Mutations in a nanobody directed at an Acer pentatricopeptide repeat protein

The starting design was a 115-residue nanobody (VHH), modelled against a largely helical pentatricopeptide repeat-containing protein from Acer, possibly a single domain of it. All structures and outcomes here were computed, and none was measured in a laboratory.

Target sequence: MYAESGEAESARKVFSDLKRKDTMAWTSMIIGLAMHGHGEEALSTFKRMQEDATVSPDQITYIGVLCACSHVGLVEKGQRHFTEMINVYGIEPTIEHYGCMVDLLSRAGYFEEAERLFRKQQQL

Starting nanobody: QVQLQESGGGLVQPGGSLRLSCAASGSISDFQAVGWYRQPPGKQREWVATILMLDFKEYADSVKGRFAISRDNAKNTVYLQMNDLKPEDTAVYYCNARFAREESWGQGTQVTVSS

The predicted pose of the binder on its target:
Amino acid sequence: MYAESGEAESARKVFSDLKRKDTMAWTSMIIGLAMHGHGEEALSTFKRMQEDATVSPDQITYIGVLCACSHVGLVEKGQRHFTEMINVYGIEPTIEHYGCMVDLLSRAGYFEEAERLFRKQQQL
Amino acid sequence: QVQLQESGGGLVQPGGSLRLSCAASGSISDFQAVGWYRQPPGKQREWVATILMLDFKEYADSVKGRFAISRDNAKNTVYLQMNDLKPEDTAVYYCNARFAREESWGQGTQVTVSS
Repeated sequence: MYAESGEAESARKVFSDLKRKDTMAWTSMIIGLAMHGHGEEALSTFKRMQEDATVSPDQITYIGVLCACSHVGLVEKGQRHFTEMINVYGIEPTIEHYGCMVDLLSRAGYFEEAERLFRKQQQL
Repeated sequence: QVQLQESGGGLVQPGGSLRLSCAASGSISDFQAVGWYRQPPGKQREWVATILMLDFKEYADSVKGRFAISRDNAKNTVYLQMNDLKPEDTAVYYCNARFAREESWGQGTQVTVSS
């Protein structure tokens, strides 16, 4: 669970103090960081998760990762993580993942590409 | 769905080169990702290379430096240039394209690397 400001420091400490971090703990921290404007920290946290051989990212983890990329404006990294989700982890993209990609492209100024992707999602 | 057709496969000696083509029935500039996968004899399909809609390119470690993916939007075609081919590259190669939640696969083209 993530909270703003001073509660954010408490959440980071609780997370740090966990003896074992399962996929849900990692995912919750990543999403909390991404949603509260700490996108670079969310991405660093994801890298640490990937280094832990006892856990694996899931589709919810990747919503947090792509959200972080979008808010920071890392269009290339966002596309690489989207491909990684499919090709490394075998995770099929959901409408929420494509929503993150539309947002990523829009924030980076790729408006025609974002609009085409958005329209295609609406047709489905 | 977009239709995809692979071509360019064949028999080649080790160290040789082949260029695979993936022709699409629609504009490939609209695709979020176009990629190549391969299925070696008796093994599961594995990812080879992907070109993203902003021309970012990614490769599996086993082919980095030997394979190059590219596209020609005017011809609606994605290419896989395969150099320094090895027997381990023997497989049926499949083209895949994703646009939003739609995914299309080609029927595959056989690549055989043997002396």

Numbering is sequential along each chain, not by an antibody scheme. The binder's CDR1 reached target Phe82, Tyr98 and Arg116. CDR2 lay against target Glu76 to Thr83 and Leu105 to Glu113, while framework Tyr37 and Trp47 met target Asn87. CDR3 stretched from target Ile86 and Glu92 to Lys120, Gln121 and Leu124. This design served as the first lead.

Round 1. Mutating leucine 54 to tyrosine and phenylalanine 56 to threonine, both in CDR2, was a large predicted loss for binding. Leu54 had rested on target Tyr110, and Phe56 on target Glu76 and Gln79. The variant could not be placed reliably, so neither mutation could be singled out.

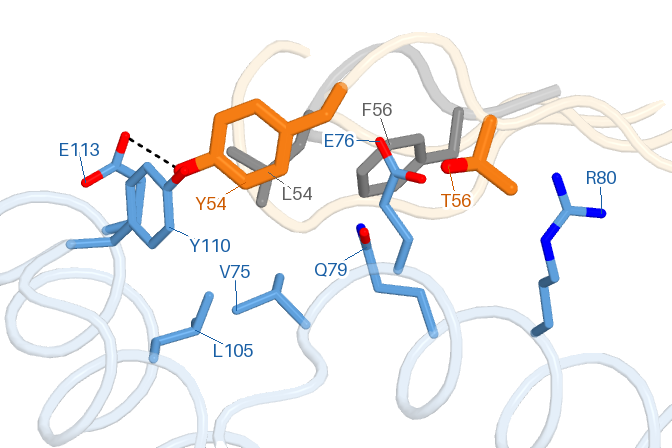
Leucine 54 to tyrosine and phenylalanine 56 to threonine near target Glu76, Gln79 and Tyr110, with old side chains gray, new ones orange and target residues blue. In every panel, a dashed line is a polar contact in that particular model; a bond that most other predictions lack is treated as absent in the text.

Round 2. With alanine 100 to tyrosine in CDR3, the predicted verdict was weaker binding. The backbone hydrogen bond to target Tyr98 survived, and packing extended from target Lys120 and Gln121 to Tyr98 and Leu124. However, binder Arg101 lost target Ile95, suggesting that the ring disturbed its neighbour.

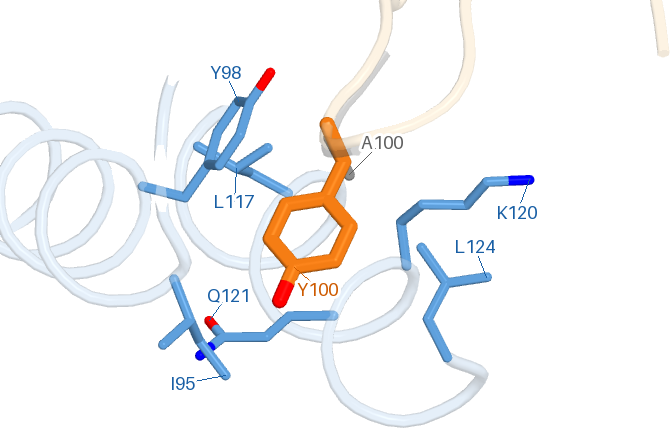
Alanine 100 to tyrosine, with target Tyr98, Lys120, Gln121 and Leu124.

Round 3. For the alanine 100 to arginine variant, predicted affinity declined sharply. No dependable binding arrangement emerged. A long, positive side chain may have been unwelcome where alanine had touched target Lys120, itself positive.

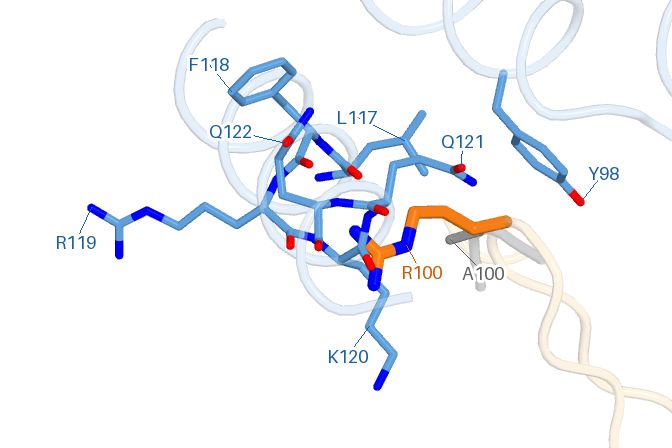
Alanine 100 to arginine, laid onto the earlier pose beside target Tyr98, Lys120 and Gln121.

Round 4. Glutamine 32 to isoleucine, in CDR1, was computed to improve on the current lead and was carried forward. Isoleucine kept the contacts with target Phe82 and Tyr98 and added Met101 and Leu117, while binder Phe56 gained target Arg80. A hydrocarbon side chain probably suited this hydrophobic patch better than a polar amide.

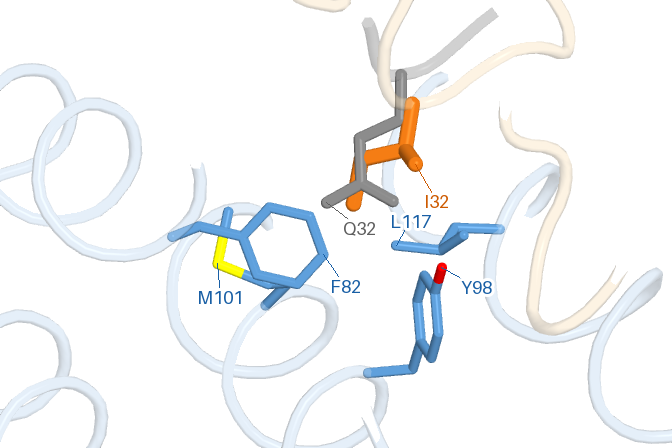
Glutamine 32 to isoleucine, with target Phe82, Tyr98, Met101 and Leu117.

Round 5. Serine 29 to alanine (CDR1), leucine 54 to phenylalanine and arginine 98 to tyrosine (CDR3) together were a large predicted loss. In the current lead, the Ser29 backbone bonded to target Arg116, and Leu54 sat among target Gln79, Leu105, Tyr110 and Glu113. Arg98 touched target Ile86 and formed a salt bridge with Glu92, which tyrosine could not reproduce. The variant's placement was too uncertain to identify the cause.

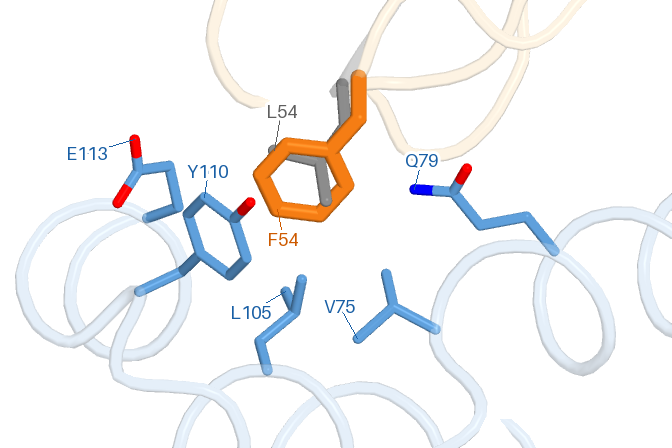
Leucine 54 to phenylalanine, with target Gln79, Leu105, Tyr110 and Glu113.

Round 6. With threonine 50 to asparagine (CDR2), leucine 54 to isoleucine and arginine 98 to glutamate, modelled binding worsened greatly. Thr50 had touched target Thr83 and hydrogen-bonded to Asn87. Again no reliable complex emerged. Placing an acid opposite target Glu92 was one plausible, untested cause.

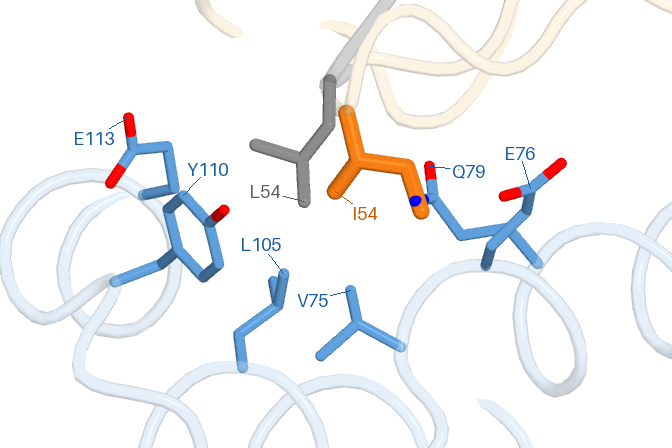
Leucine 54 to isoleucine, laid onto the earlier pose near target Gln79, Leu105 and Tyr110.

Round 7. For the variant combining phenylalanine 99 to histidine and alanine 100 to methionine in CDR3, predicted affinity held about steady. Histidine touched target Lys120 as phenylalanine had. Methionine kept alanine's contacts and added packing against target Tyr98, but binder Glu102 lost target Leu124. The current lead was retained.

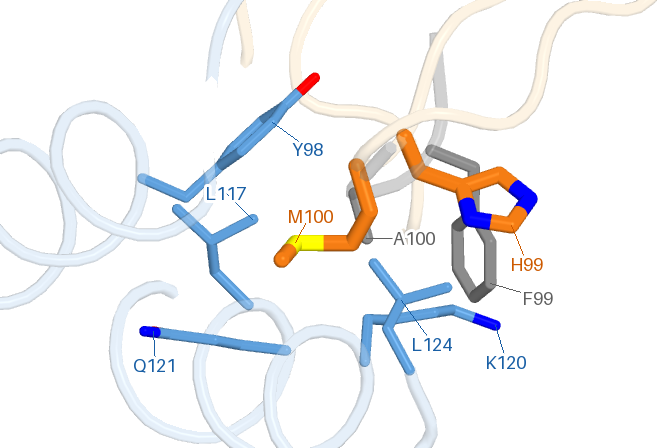
Phenylalanine 99 to histidine and alanine 100 to methionine, with target Tyr98, Lys120 and Leu124.

Round 8. Alanine 100 to histidine showed no clear departure from the current lead in computed affinity and was not kept. Histidine added packing against target Ile95 and Tyr98, and binder Phe31 and Phe99 gained contacts, but the backbone bond to target Tyr98 disappeared. These effects may have cancelled.

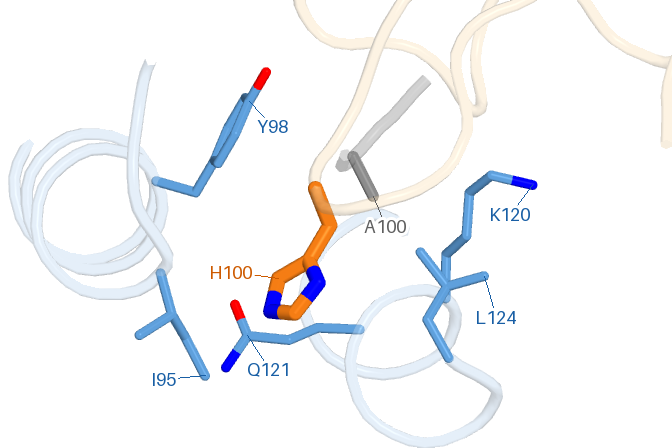
Alanine 100 to histidine, with target Ile95, Tyr98, Gln121 and Leu124.

Round 9. Alanine 100 to arginine, now alongside Ile32, was a predicted loss for binding. This time it had a defined position, keeping the backbone bond and adding packing on target Ile95 and Tyr98. Binder Phe31 and Phe99 gained contacts, while Glu102 lost target Leu124. The contacts did not explain the decline, though repulsion from target Lys120 remained possible.

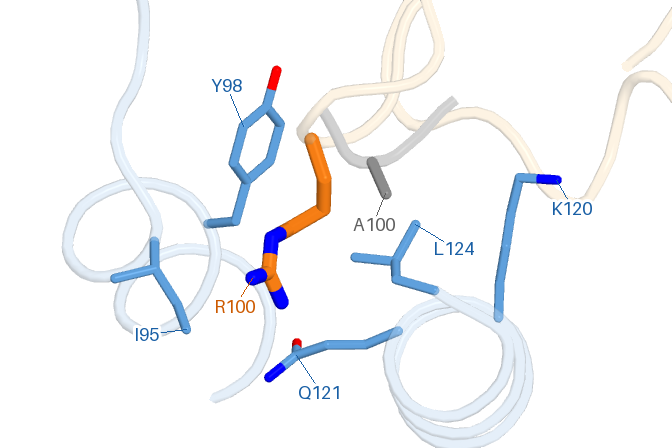
Alanine 100 to arginine, with target Ile95, Tyr98, Lys120 and Gln121.

Round 10. With serine 29 to arginine, glutamate 58 to aspartate (CDR2) and arginine 101 to leucine (CDR3), predicted binding improved, and all three were carried forward. Arg101 had by now only grazed the target, whereas leucine settled against target Thr94, Ile95 and Tyr98. Position 29 exchanged its backbone bond to target Arg116 for packing, and Asp58 kept target Thr83 but lost the salt bridge to Arg80. Better hydrophobic fit at 101 was a plausible explanation, but was not isolated.

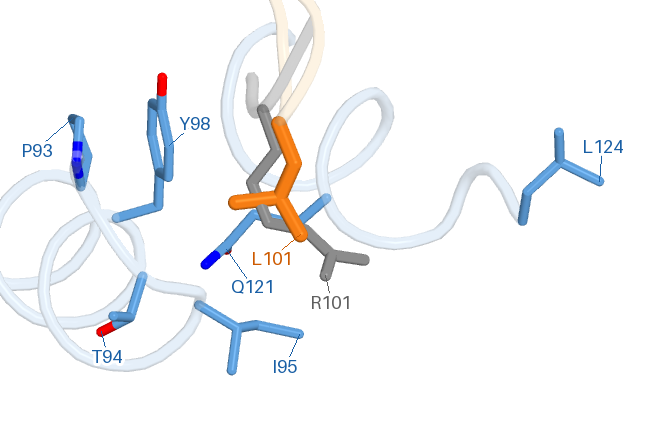
Arginine 101 to leucine, with target Thr94, Ile95 and Tyr98.

Round 11. For the variant with arginine 98 to glycine and leucine 101 to valine, computed affinity fell steeply. Neither smaller residue kept a stable contact, so the salt bridge to target Glu92 and the packing around Ile95 both vanished. Binder Phe99 gained target Ile86, but binder Asp30, Tyr37 and Thr50 lost contacts, suggesting that the whole nanobody had shifted.

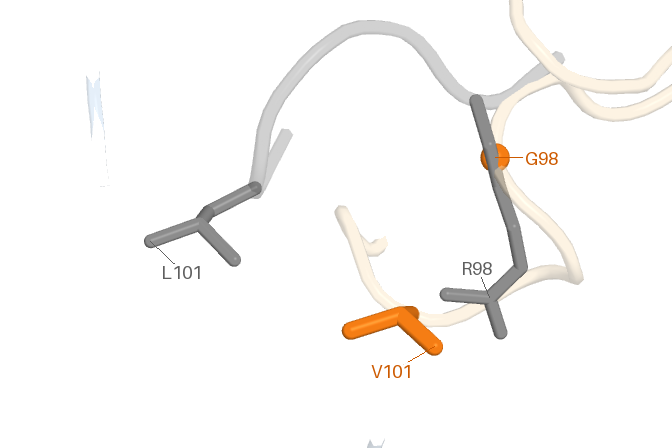
Arginine 98 to glycine and leucine 101 to valine, with the old binder laid onto the new pose and no target residues drawn.

Round 12. Isoleucine 32 to phenylalanine was predicted to improve on the current lead and replaced it. The partners remained target Phe82, Tyr98, Met101 and Leu117, and binder Ala100 regained target Gln121. The larger ring probably filled this partly aromatic patch more completely.

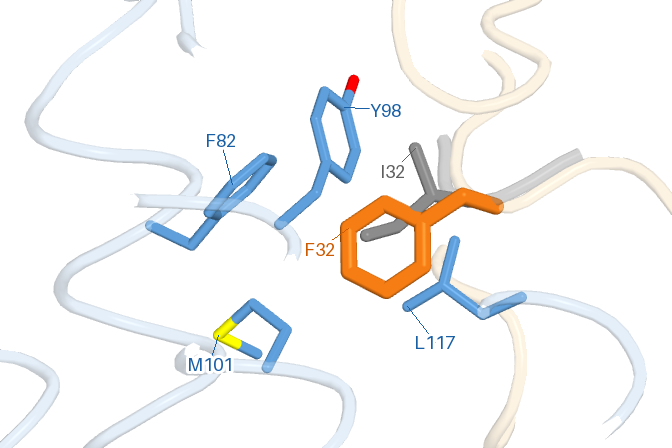
Isoleucine 32 to phenylalanine, with target Phe82, Tyr98, Met101 and Leu117.

Round 13. Leucine 54 to isoleucine, alone this time, was roughly binding-neutral in the prediction and was not kept. It touched the same target residues, and binder Asp58 gained a salt bridge to target Arg80. This pointed to the other mutations as the trouble in round 6, although the background had since changed.

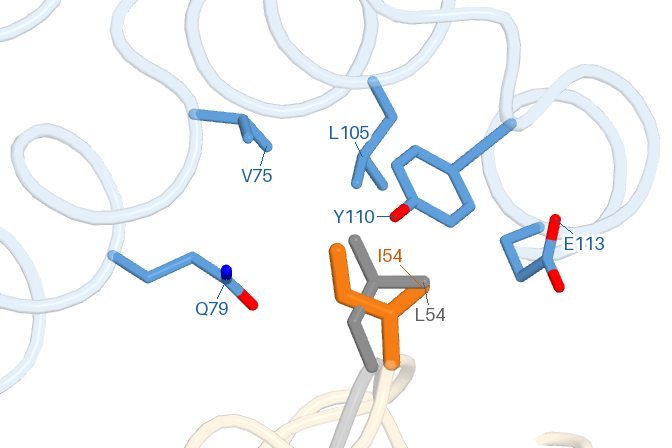
Leucine 54 to isoleucine, with target Gln79, Leu105, Tyr110 and Glu113.

Round 14. With arginine 29 to lysine and arginine 98 to asparagine, modelled binding worsened. Lys29 preserved a backbone bond to target Arg116 seen in the current lead. Asn98 gave up target Ile86 and Glu92 and only brushed target Tyr98. Binder Thr50 also lost target Thr83, though an unfavorable approach of binder Glu103 to target Glu92 was relieved. The missing salt bridge seemed the likeliest cause.

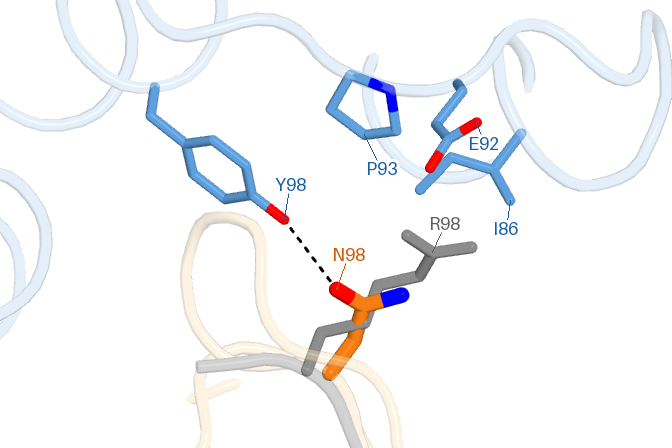
Arginine 98 to asparagine, with target Ile86, Glu92 and Tyr98.

Round 15. For the variant with phenylalanine 99 to glutamate and leucine 101 to isoleucine, predicted affinity improved, and both mutations were kept. Phe99 had scarcely reached target Lys120, whereas glutamate packed against it and formed a salt bridge. Ile101 retained target Thr94, Tyr98 and Leu124 but not Ile95. Binder Arg29 and Ala100 gained packing, and Asp58 lost a hydrogen bond. The new charge pair probably helped, but was not tested alone.

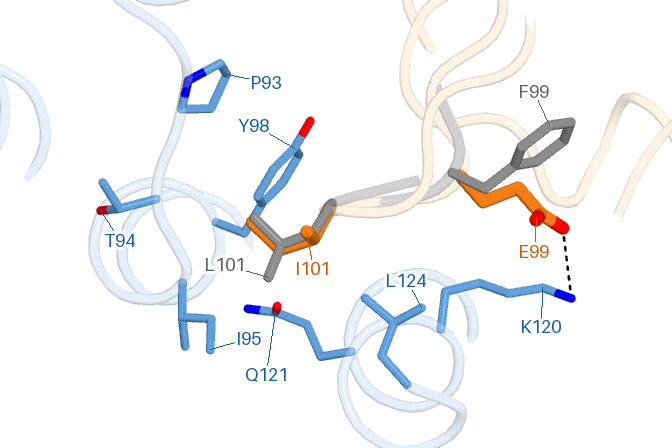
Phenylalanine 99 to glutamate and leucine 101 to isoleucine, with target Thr94, Tyr98, Lys120 and Leu124.

Round 16. Phenylalanine 56 to tyrosine left computed affinity about level with the current lead and was not adopted. Either ring lay against target Glu76, Gln79, Arg80 and Thr83, and the added hydroxyl found no hydrogen-bond partner there.

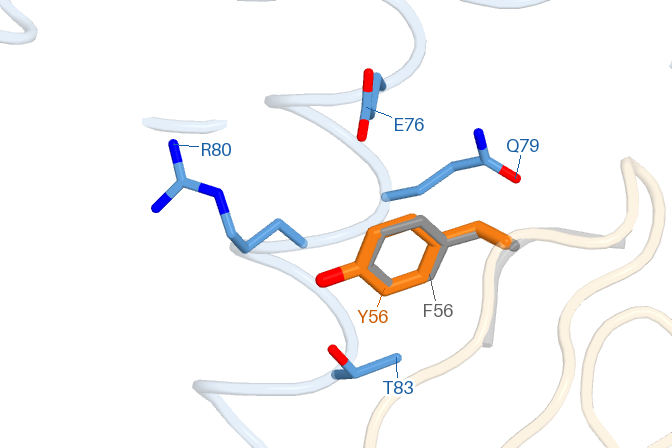
Phenylalanine 56 to tyrosine, with target Glu76, Gln79, Arg80 and Thr83.

Round 17. Glutamate 99 to aspartate was a predicted loss for binding. Aspartate kept the salt bridge to target Lys120 and took over from binder Ala100 the backbone bond to target Tyr98. Binder Asp30 lost its packing and salt bridge with Lys120, although binder Glu102 gained such a bridge and Asp58 bonded to target Thr83. The shorter acid may have drawn the loop into a poorer arrangement.

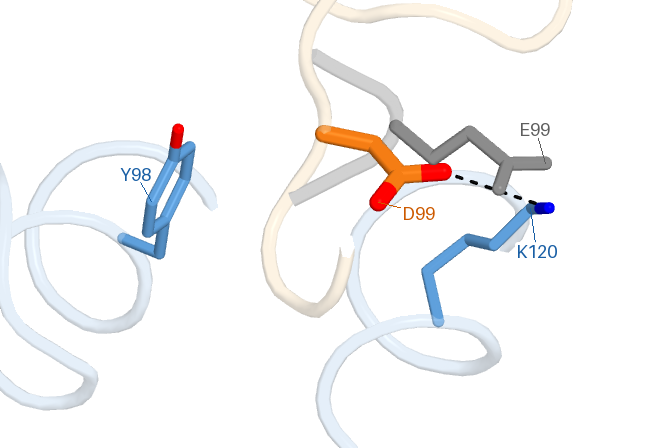
Glutamate 99 to aspartate, with target Tyr98 and Lys120.

The best design overall was that of round 15, predicted to bind far better than the start, with a confidently modelled interface. Its mutations were Arg29, Phe32, Asp58, Glu99 and Ile101.

Final nanobody: QVQLQESGGGLVQPGGSLRLSCAASGSIRDFFAVGWYRQPPGKQREWVATILMLDFKDYADSVKGRFAISRDNAKNTVYLQMNDLKPEDTAVYYCNAREAIEESWGQGTQVTVSS

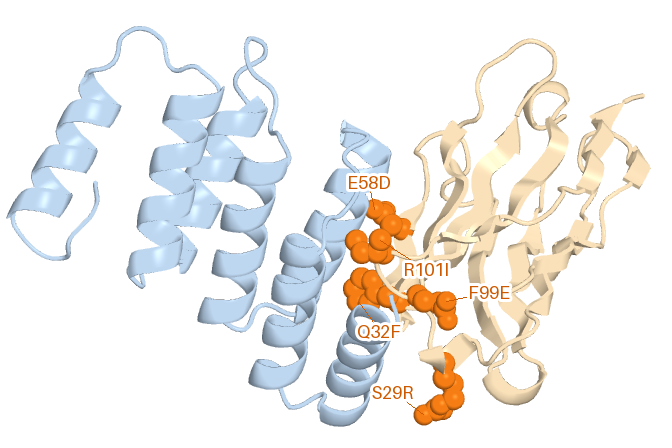
The final complex, with the target pale blue, the binder pale orange and side chains that differ from the start as orange spheres.

Against this target, the predictions most clearly favored a large hydrophobic residue at binder position 32, facing target Phe82, Tyr98, Met101 and Leu117. Phenylalanine outdid isoleucine, which outdid glutamine. The better designs also had leucine or isoleucine at 101 and complementary charges along the interface: Arg98 for target Glu92, Glu99 for target Lys120, and Asp30 for target Lys120 and Arg116. In CDR2, position 54 accepted leucine or isoleucine and position 56 phenylalanine or tyrosine, while binder Tyr37, Trp47 and Thr50 held target Asn87.

The predictions argued against shortening Glu99 and against enlarging Ala100, where tyrosine and arginine did worse and histidine and methionine brought no evident gain. Every variant that replaced Arg98, or put an aromatic ring at 54, also fared worse, though always with other mutations present. Additional contacts alone did not ensure better predicted binding.